Scientist: The chemical problem here is a mixed surface. The target, a carrier domain-containing protein from Eubacteriales, shows a greasy patch (F35, M36, I39, I40, L55) with acids E43, D44 and D52 close by. A binder has to bury the first and answer the second. These are the chains.

Target: MNTFVLDFIEKNNLVKINSIDESLFLKGKIQQSFFMYLIIEIEDKYGISFEDEELVIENFDTIQLIESMVICKLEKS

Starting binder: MSEVESLVEEIIDAISKFQNSEEFRKLPPSTQRRILESIIEEYMEEGGLSPEDRQYILKEMIKYLREARKQ

The two are predicted to dock like this:
């Protein structure tokens, strides 16, 4: 598991994430507007760029899903 | 211009005024992000927006933020 994403989310939202399957956005743990900054930070960190079709908040709603999106994007580059 | 497209223009106009402010730029980056998030959330809440409209706004704001970073 990539600790960068976990640290970024916890520190910027002052929350503790208890599980890689815990819903971040859809159940209100984190404000949905933070999704924008999550995407920008991930793209900058890993040198990737998500397509418009990939930018669906449900695709990034857990740590596990976020890691899957990053890995998938890196494998296609 | 559709109603949601006009709202995105309003949001961008509002946050760009903050981003151009010398007082705002002196704030820590995390504080700047929280302030901009608060502004964006306020606009989305006032609009009575569908989930699809919120998704559109967030995606357009990502595009805006990408361009701002290149500056």
């Amino acid at each position: 598991m990539n600790t960068f994403v976990l640290d970024f989310i916890e520190k910027n939202n002052l929350v503790k994430i208890n599980s890689i399957d815990e819903s971040l956005f859809l159940k209100g743990k984190i404000q949905q507007s933070f999704f924008m900054y999550l995407i920008i930070e991930i793209e900058d960190k890993y040198g990737i760029s998500f397509e418009d079709e990939e930018l669906v908040i449900e695709n990034f709603d857990t740590i596990q899903l976020i890691e899957s999106m990053v890995i998938c994007k890196l494998e296609k580059s | 211009m559709s109603e949601v497209e006009s709202l995105v223009e309003e949001i961008i106009d509002a946050i760009s005024k903050f981003q151009n402010s010398e007082e705002f730029r002196k704030l820590p980056p995390s504080t700047q992000r929280r302030i901009l998030e608060s502004i964006i959330e306020e606009y989305m809440e006032e609009g009575g927006l569908s989930p699809e409209d919120r998704q559109y706004i967030l995606k357009e704001m990502i595009k805006y933020l990408r361009e701002a970073r290149k500056q």

Colleague: The binder's helices 3 and 4 do that work. Binder I62, M61, L58 and L65 cover the patch, while K63, R66 and R69 pair with D52, E43 and D44. Keep in mind that the structures and the verdicts on binding are all computed estimates of interface quality, with no experiment behind them.

Scientist: The first design is E37M. Binder E37, on helix 3, lies against target S33, F34 and Y37. What does the swap do?

Colleague: It is expected to be a stronger binder, so E37M is carried forward. M37 touches the same three residues, and binder R69 adds a salt bridge to E43, though Q55 loses its contacts with V56 and I57. Probably an uncharged, greasy side chain suits the aromatic rings of F34 and Y37 better than a carboxylate does.

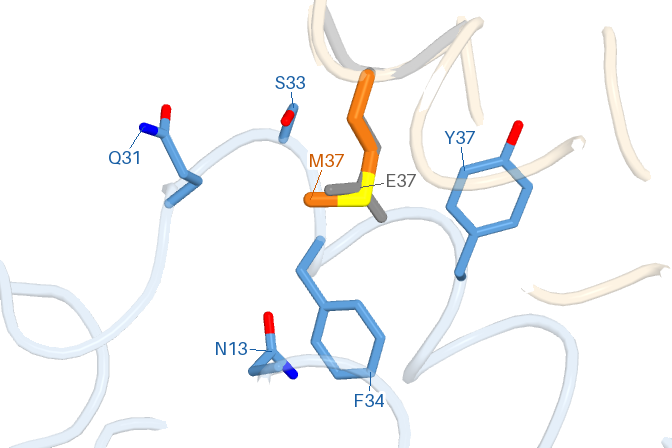
Close-up of E37M, with the old side chain in gray, the new one in orange and target residues N13, Q31, S33, F34 and Y37 in blue. Only one of the repeated predictions is pictured each time, with dashes for its possible hydrogen bonds; the discussion ignores those that don't recur across predictions.

Scientist: Next, M44Q with K59E. Binder M44 only grazes S33, while K59 on helix 4 lies along D52 and L55.

Colleague: Computed binding goes down sharply, and the incumbent stays. The model gives no trustworthy placement, so there are no new contacts to read. K59E sets a negative charge near the acid D52, a likely source of repulsion, but the two substitutions can't be separated.

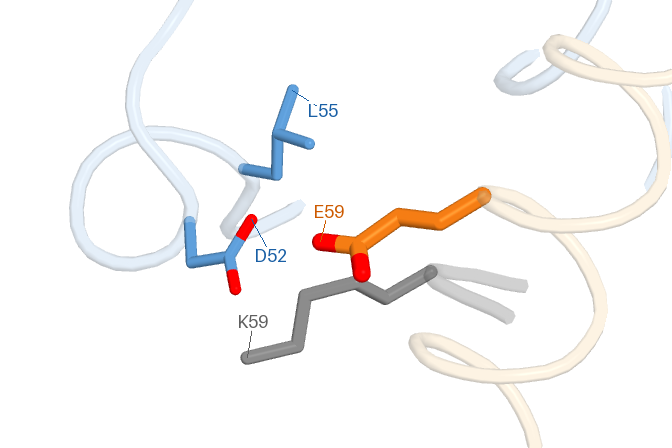
Close-up of K59E, laid onto the earlier design's pose, with target residues D52 and L55.

Scientist: Then E41Y with R66V. Binder E41 hydrogen-bonds to S33, side chain and backbone, and touches Q31. R66 holds a salt bridge to E43 and a hydrogen bond to the backbone of F50.

Colleague: This pair is predicted to weaken binding greatly, so it is dropped. Again there is no reliable pose. Valine can neither pair with E43 nor hydrogen-bond through its side chain, which may explain part of the loss; the share due to E41Y is unknown.

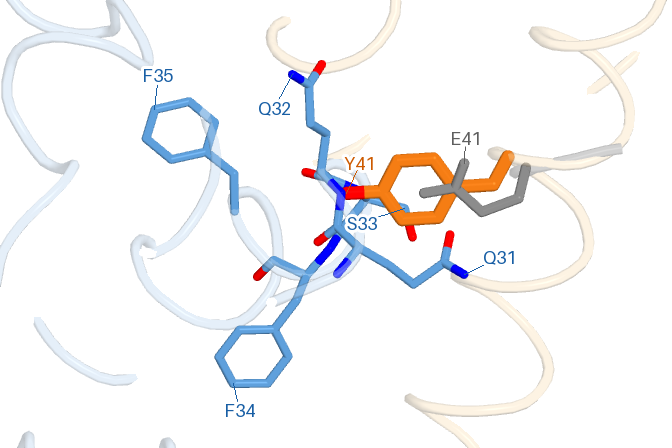
Close-up of E41Y, laid onto the earlier design's pose, with target residues Q31, Q32, S33, F34 and F35.

Scientist: What about K63R alone? Binder K63 forms a salt bridge with D52.

Colleague: Computed binding holds level, and the incumbent stays. R63 keeps the salt bridge, as expected when one positive charge replaces another, while neighboring K59 loses its contact with D52.

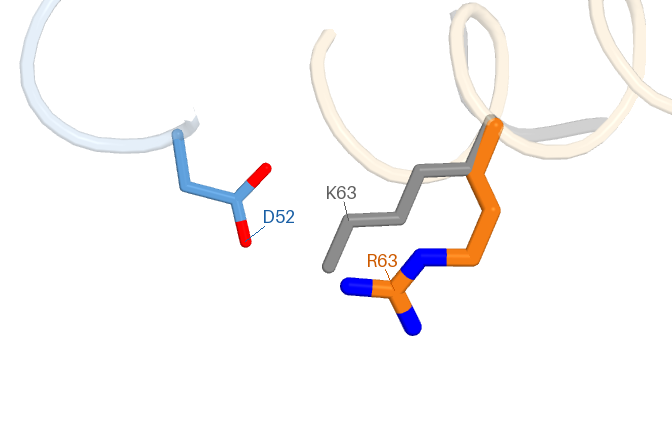
Close-up of K63R beside target residue D52.

Scientist: R69K is another like-for-like charge swap. Binder R69 now bridges both E43 and D44.

Colleague: It is expected to bind about as well as the incumbent, which stays. K69 keeps D44, gives up E43 and rests against I40. One acid partner appears to be enough here.

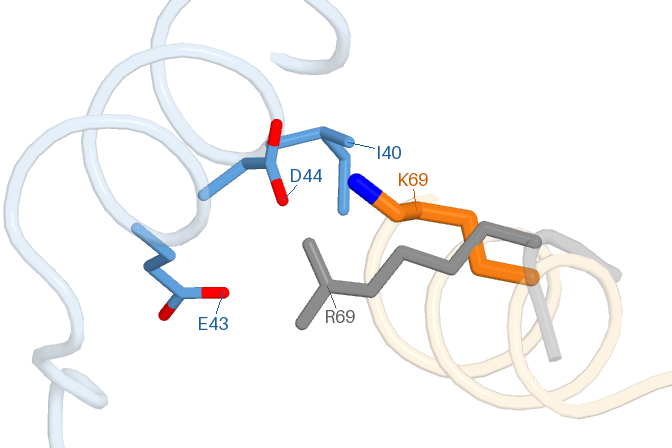
Close-up of R69K with target residues I40, E43 and D44.

Scientist: Now R34K together with K63Y. Binder R34 has only slight contact with N12, and K63 has its salt bridge to D52.

Colleague: No real change is predicted, so neither is kept. K34 still makes only light contact, now with N12 and L14. Y63 trades the salt bridge for a hydrogen bond to D52 and lies against it, so a polar group may serve in place of a charge.

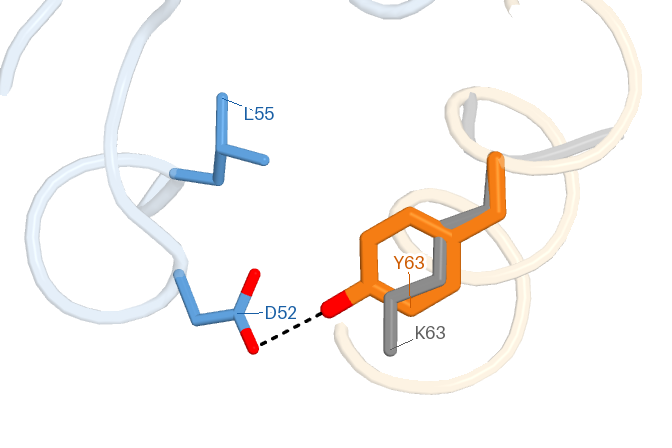
Close-up of K63Y with target residues D52 and L55.

Scientist: R54K comes next. Binder R54, on helix 4, has no lasting contact with the target.

Colleague: The prediction is a tie, and the incumbent stays. K54 finds no steady partner either. R69 loses its bridge to E43 without visible cost, and a position that touches nothing plausibly has little to change.

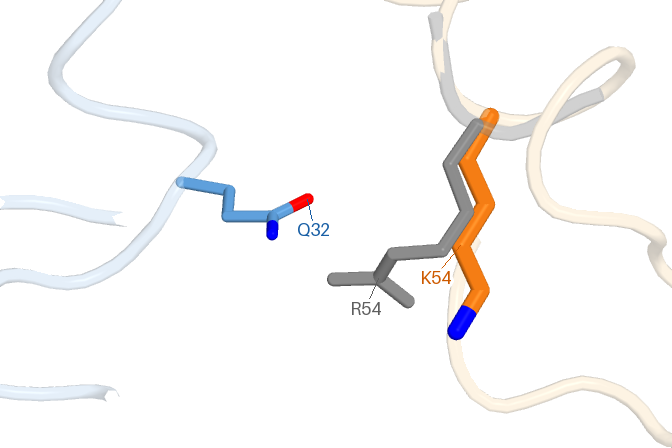
Close-up of R54K near target residue Q32.

Scientist: And R34K by itself, with that same faint touch on N12?

Colleague: Computed binding stays flat, so R34 remains. K34 brushes N12 much as R34 does. With charge preserved and so little contact, a neutral result is unsurprising.

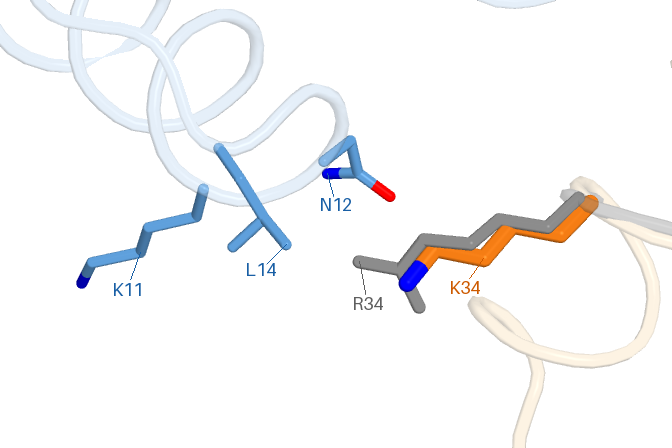
Close-up of R34K with target residues K11, N12 and L14.

Scientist: The next design joins L49A to R69K. Binder L49 sits in a loop with no steady contact, and R69 bridges E43 and D44.

Colleague: This one is predicted to strengthen binding, and both substitutions are carried forward. A49 still touches nothing, K69 keeps D44 and meets I40, and K59 gains a hydrogen bond to the backbone of D52. R69K alone made no difference, so L49A may matter, alone or in combination, but the contacts don't show how.

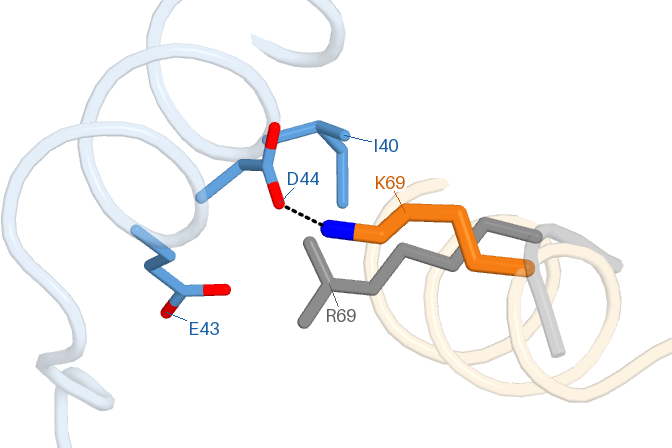
Close-up of R69K, from the design that also carries L49A, with target residues I40, E43 and D44.

Scientist: Then P51Q with Q55D, both on helix 4. Binder P51 has no steady contact; Q55 touches I57 and hydrogen-bonds to target E58.

Colleague: The pair is expected to be a stronger binder, and it becomes the incumbent. Q51 reaches L26 and hydrogen-bonds to Q32, while D55 touches V56 and hydrogen-bonds to the backbone of I57. Glutamine's polar side chain can make a bond that proline's cannot, a likely benefit, though no design tests either substitution alone.

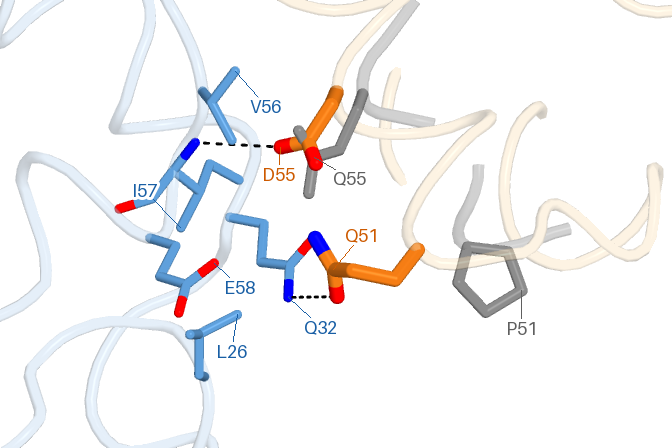
Close-up of P51Q and Q55D with target residues L26, Q32, V56, I57 and E58.

Scientist: S38D with K63N? Binder S38 has no steady contact, and K63 is still paired with D52.

Colleague: Predicted binding is essentially unchanged, so both are left out. D38 hydrogen-bonds to Q31, and N63 replaces the salt bridge with a hydrogen bond to D52. The new bond may offset the lost charge pair, but that is a guess.

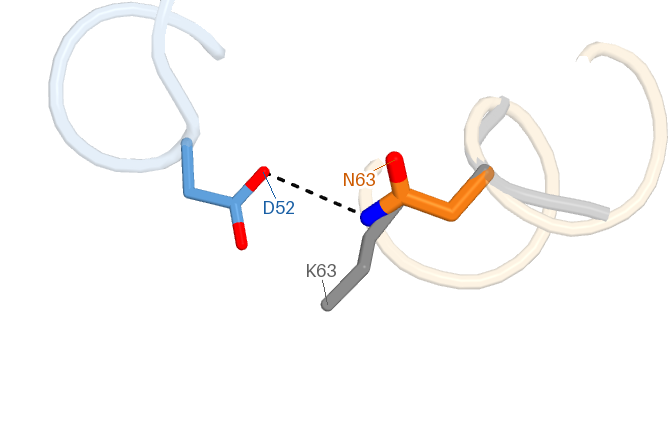
Close-up of K63N with target residue D52.

Scientist: E41S with M61W returns to helix 3. Binder E41 bonds to S33 and to the backbone of Q32 and S33; M61 covers M36.

Colleague: It is predicted to diminish binding severely, and the incumbent stands. W61 still covers M36. S41 bonds to Q31 and S33 but loses the backbone bonds, perhaps because serine is shorter and uncharged. The tryptophan's share of the harm can't be ruled out.

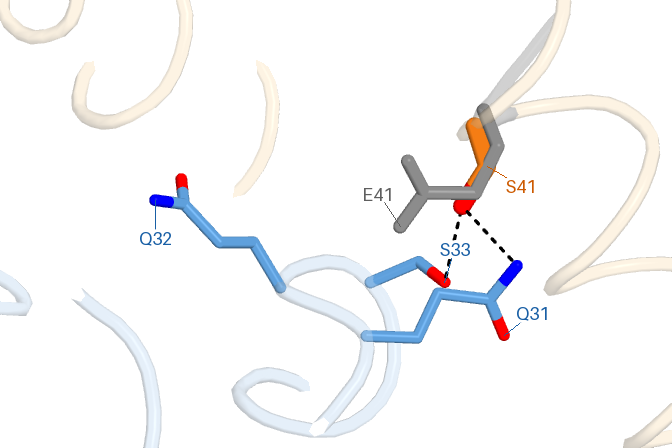
Close-up of E41S with target residues Q31, Q32 and S33.

Scientist: How does R34G with K59R fare? Binder R34 merely grazes N12, and K59 touches D52 and L55.

Colleague: About even with the incumbent, by prediction, so it isn't adopted. G34 touches nothing. R59 keeps both neighbors and adds hydrogen bonds to their backbones, and its positive charge still suits D52.

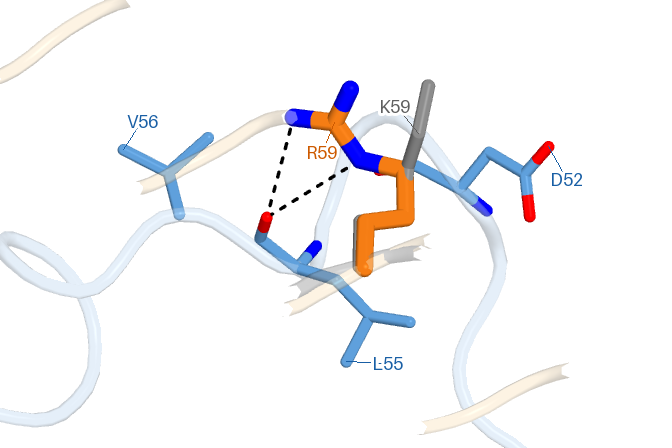
Close-up of K59R with target residues D52, L55 and V56.

Scientist: Now the greasy core: I62M with L65H. Binder I62 sits among F35, M36, I39 and L55, and L65 against M36, Y37 and I40.

Colleague: Computed binding drops steeply, so both are rejected. M62 loses L55. H65 keeps its neighbors and gains a hydrogen bond to Y37, yet D55 loses V56 and I57. A polar ring among greasy residues is a plausible fault, though the substitutions came together.

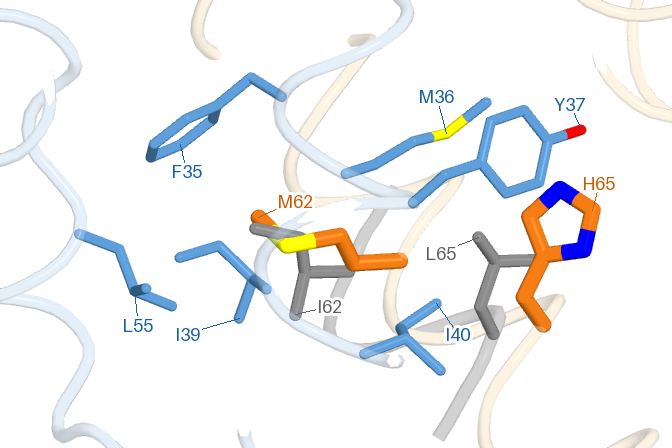
Close-up of I62M and L65H with target residues F35, M36, Y37, I39, I40 and L55.

Scientist: R34D with K63Q puts an acid at one position and an amide at the other. The old contacts are the light one with N12 and the salt bridge to D52.

Colleague: The design is expected to match the incumbent, without replacing it. D34 touches nothing steadily, and Q63 hydrogen-bonds to D52. Once more, a polar side chain seems able to stand in for lysine.

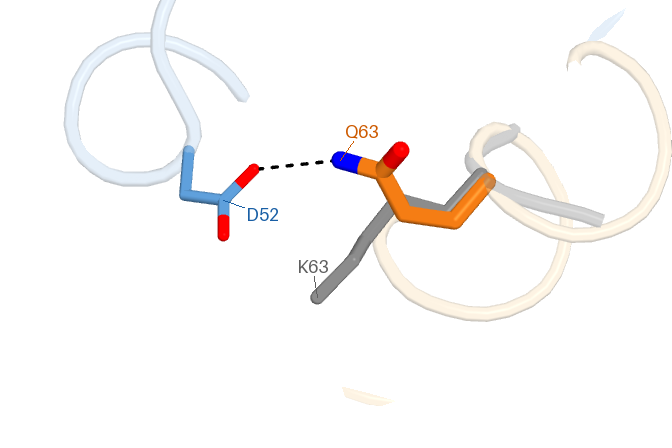
Close-up of K63Q with target residue D52.

Scientist: I62V with R66M, then. Binder I62 fills the same greasy pocket, and R66 pairs with E43 and bonds to the backbone of F50.

Colleague: This is predicted to weaken binding by a wide margin, and it goes no further. The binder settles in a different pose, where V62 has only faint contacts and M66 lies against L55 and V56. Methionine can't form the salt bridge to E43, a probable part of the problem, but valine's smaller size may count too.

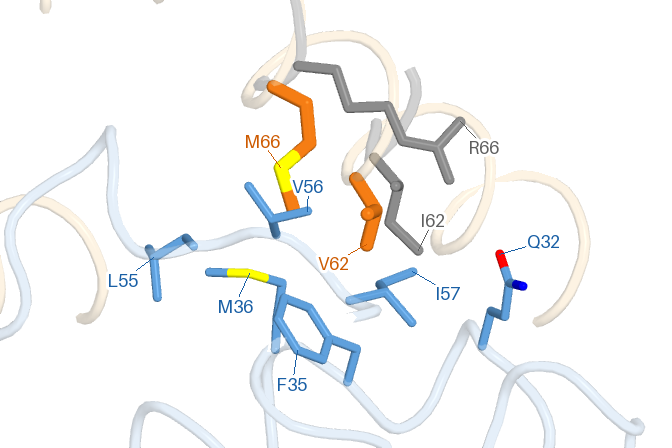
Close-up of I62V and R66M, with the old binder laid onto the new pose and target residues Q32, F35, M36, L55, V56 and I57.

Scientist: What of L58E with L65M? Binder L58 touches Q32, S33 and F35; L65 touches M36, Y37 and I40.

Colleague: It is expected to be a far weaker binder, so the incumbent holds. M65 keeps all three neighbors, but E58 retains only F35, and Q51 and D55 lose contacts as well. A charge against F35 is the likelier culprit, though the pairing leaves that unproven.

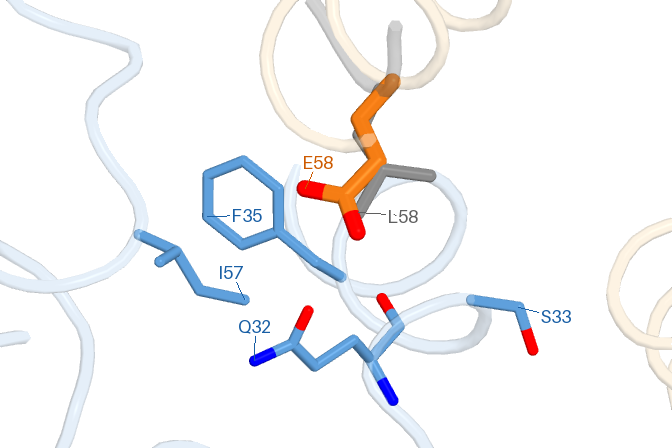
Close-up of L58E with target residues Q32, S33, F35 and I57.

Scientist: L36F with K59R: binder L36 has a slight touch on Y37, and K59 lies by D52 and L55.

Colleague: Computed binding barely moves, and neither is kept. F36 still only skims Y37, and R59 again bonds to the backbones of D52 and L55. Those extra bonds bring no visible gain, and the contacts don't say why.

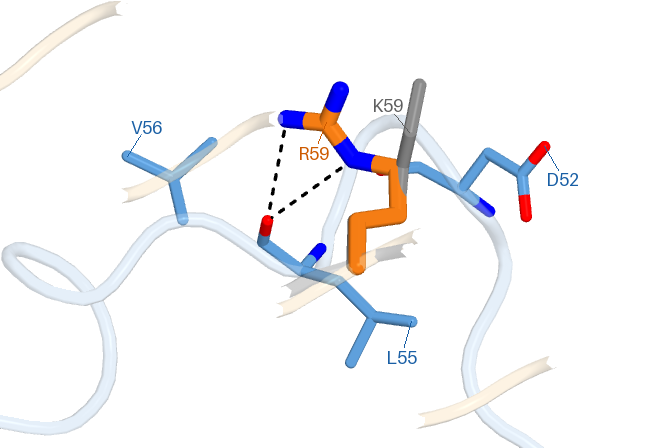
Close-up of K59R, from the design that also carries L36F, with target residues D52, L55 and V56.

Scientist: So which design finishes best?

Colleague: The one completed by P51Q and Q55D, which also carries E37M, L49A and R69K. It is predicted to bind far more strongly than the start.

Best design: MSEVESLVEEIIDAISKFQNSEEFRKLPPSTQRRILMSIIEEYMEEGGASQEDRDYILKEMIKYLREAKKQ

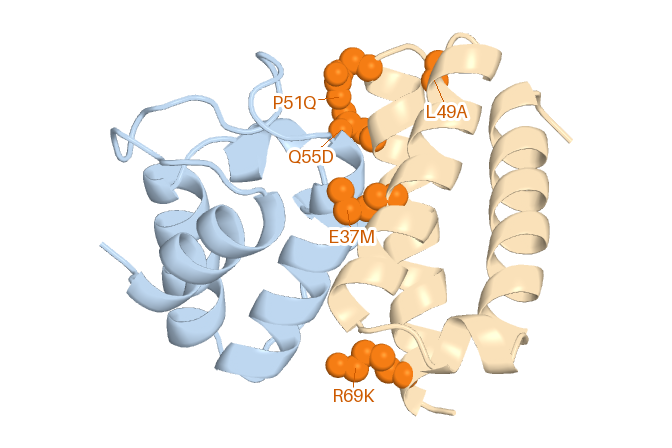
The whole final complex, with the target in pale blue, the binder in pale orange and the side chains that differ from the start as orange spheres.

Scientist: What does this target want from a binder, then?

Colleague: The predictions favor a greasy center on helix 4. L58, I62 and L65 cover F35, M36, I39, I40 and L55, and every design that alters them does far worse, though always with two substitutions at once. M61 belongs to that surface, but its only test is tied to E41S. On helix 3, M37 is the clearest lesson, because E37M helps by itself beside F34 and Y37.

Scientist: And the charged rim?

Colleague: Keep R66 for E43 and the F50 backbone, and E41 for the Q32 and S33 backbones; both replacements tried at each do far worse, always in company. Position 59 tolerates arginine for lysine, whereas the design with glutamate there, facing D52, fails badly in the predictions. Position 63 is forgiving: arginine, tyrosine, asparagine and glutamine all hold contact with D52 at no clear cost. Position 69 accepts lysine or arginine for D44.

Scientist: Where is there freedom, and what should be avoided?

Colleague: Positions 34 and 54 hardly matter in these models. Q51 and D55 look useful as a pair, and L49A may help for reasons the contacts don't reveal. What the predictions disfavor is polar or charged groups in the greasy center, and loss of the partners for E43 and the S33 backbone.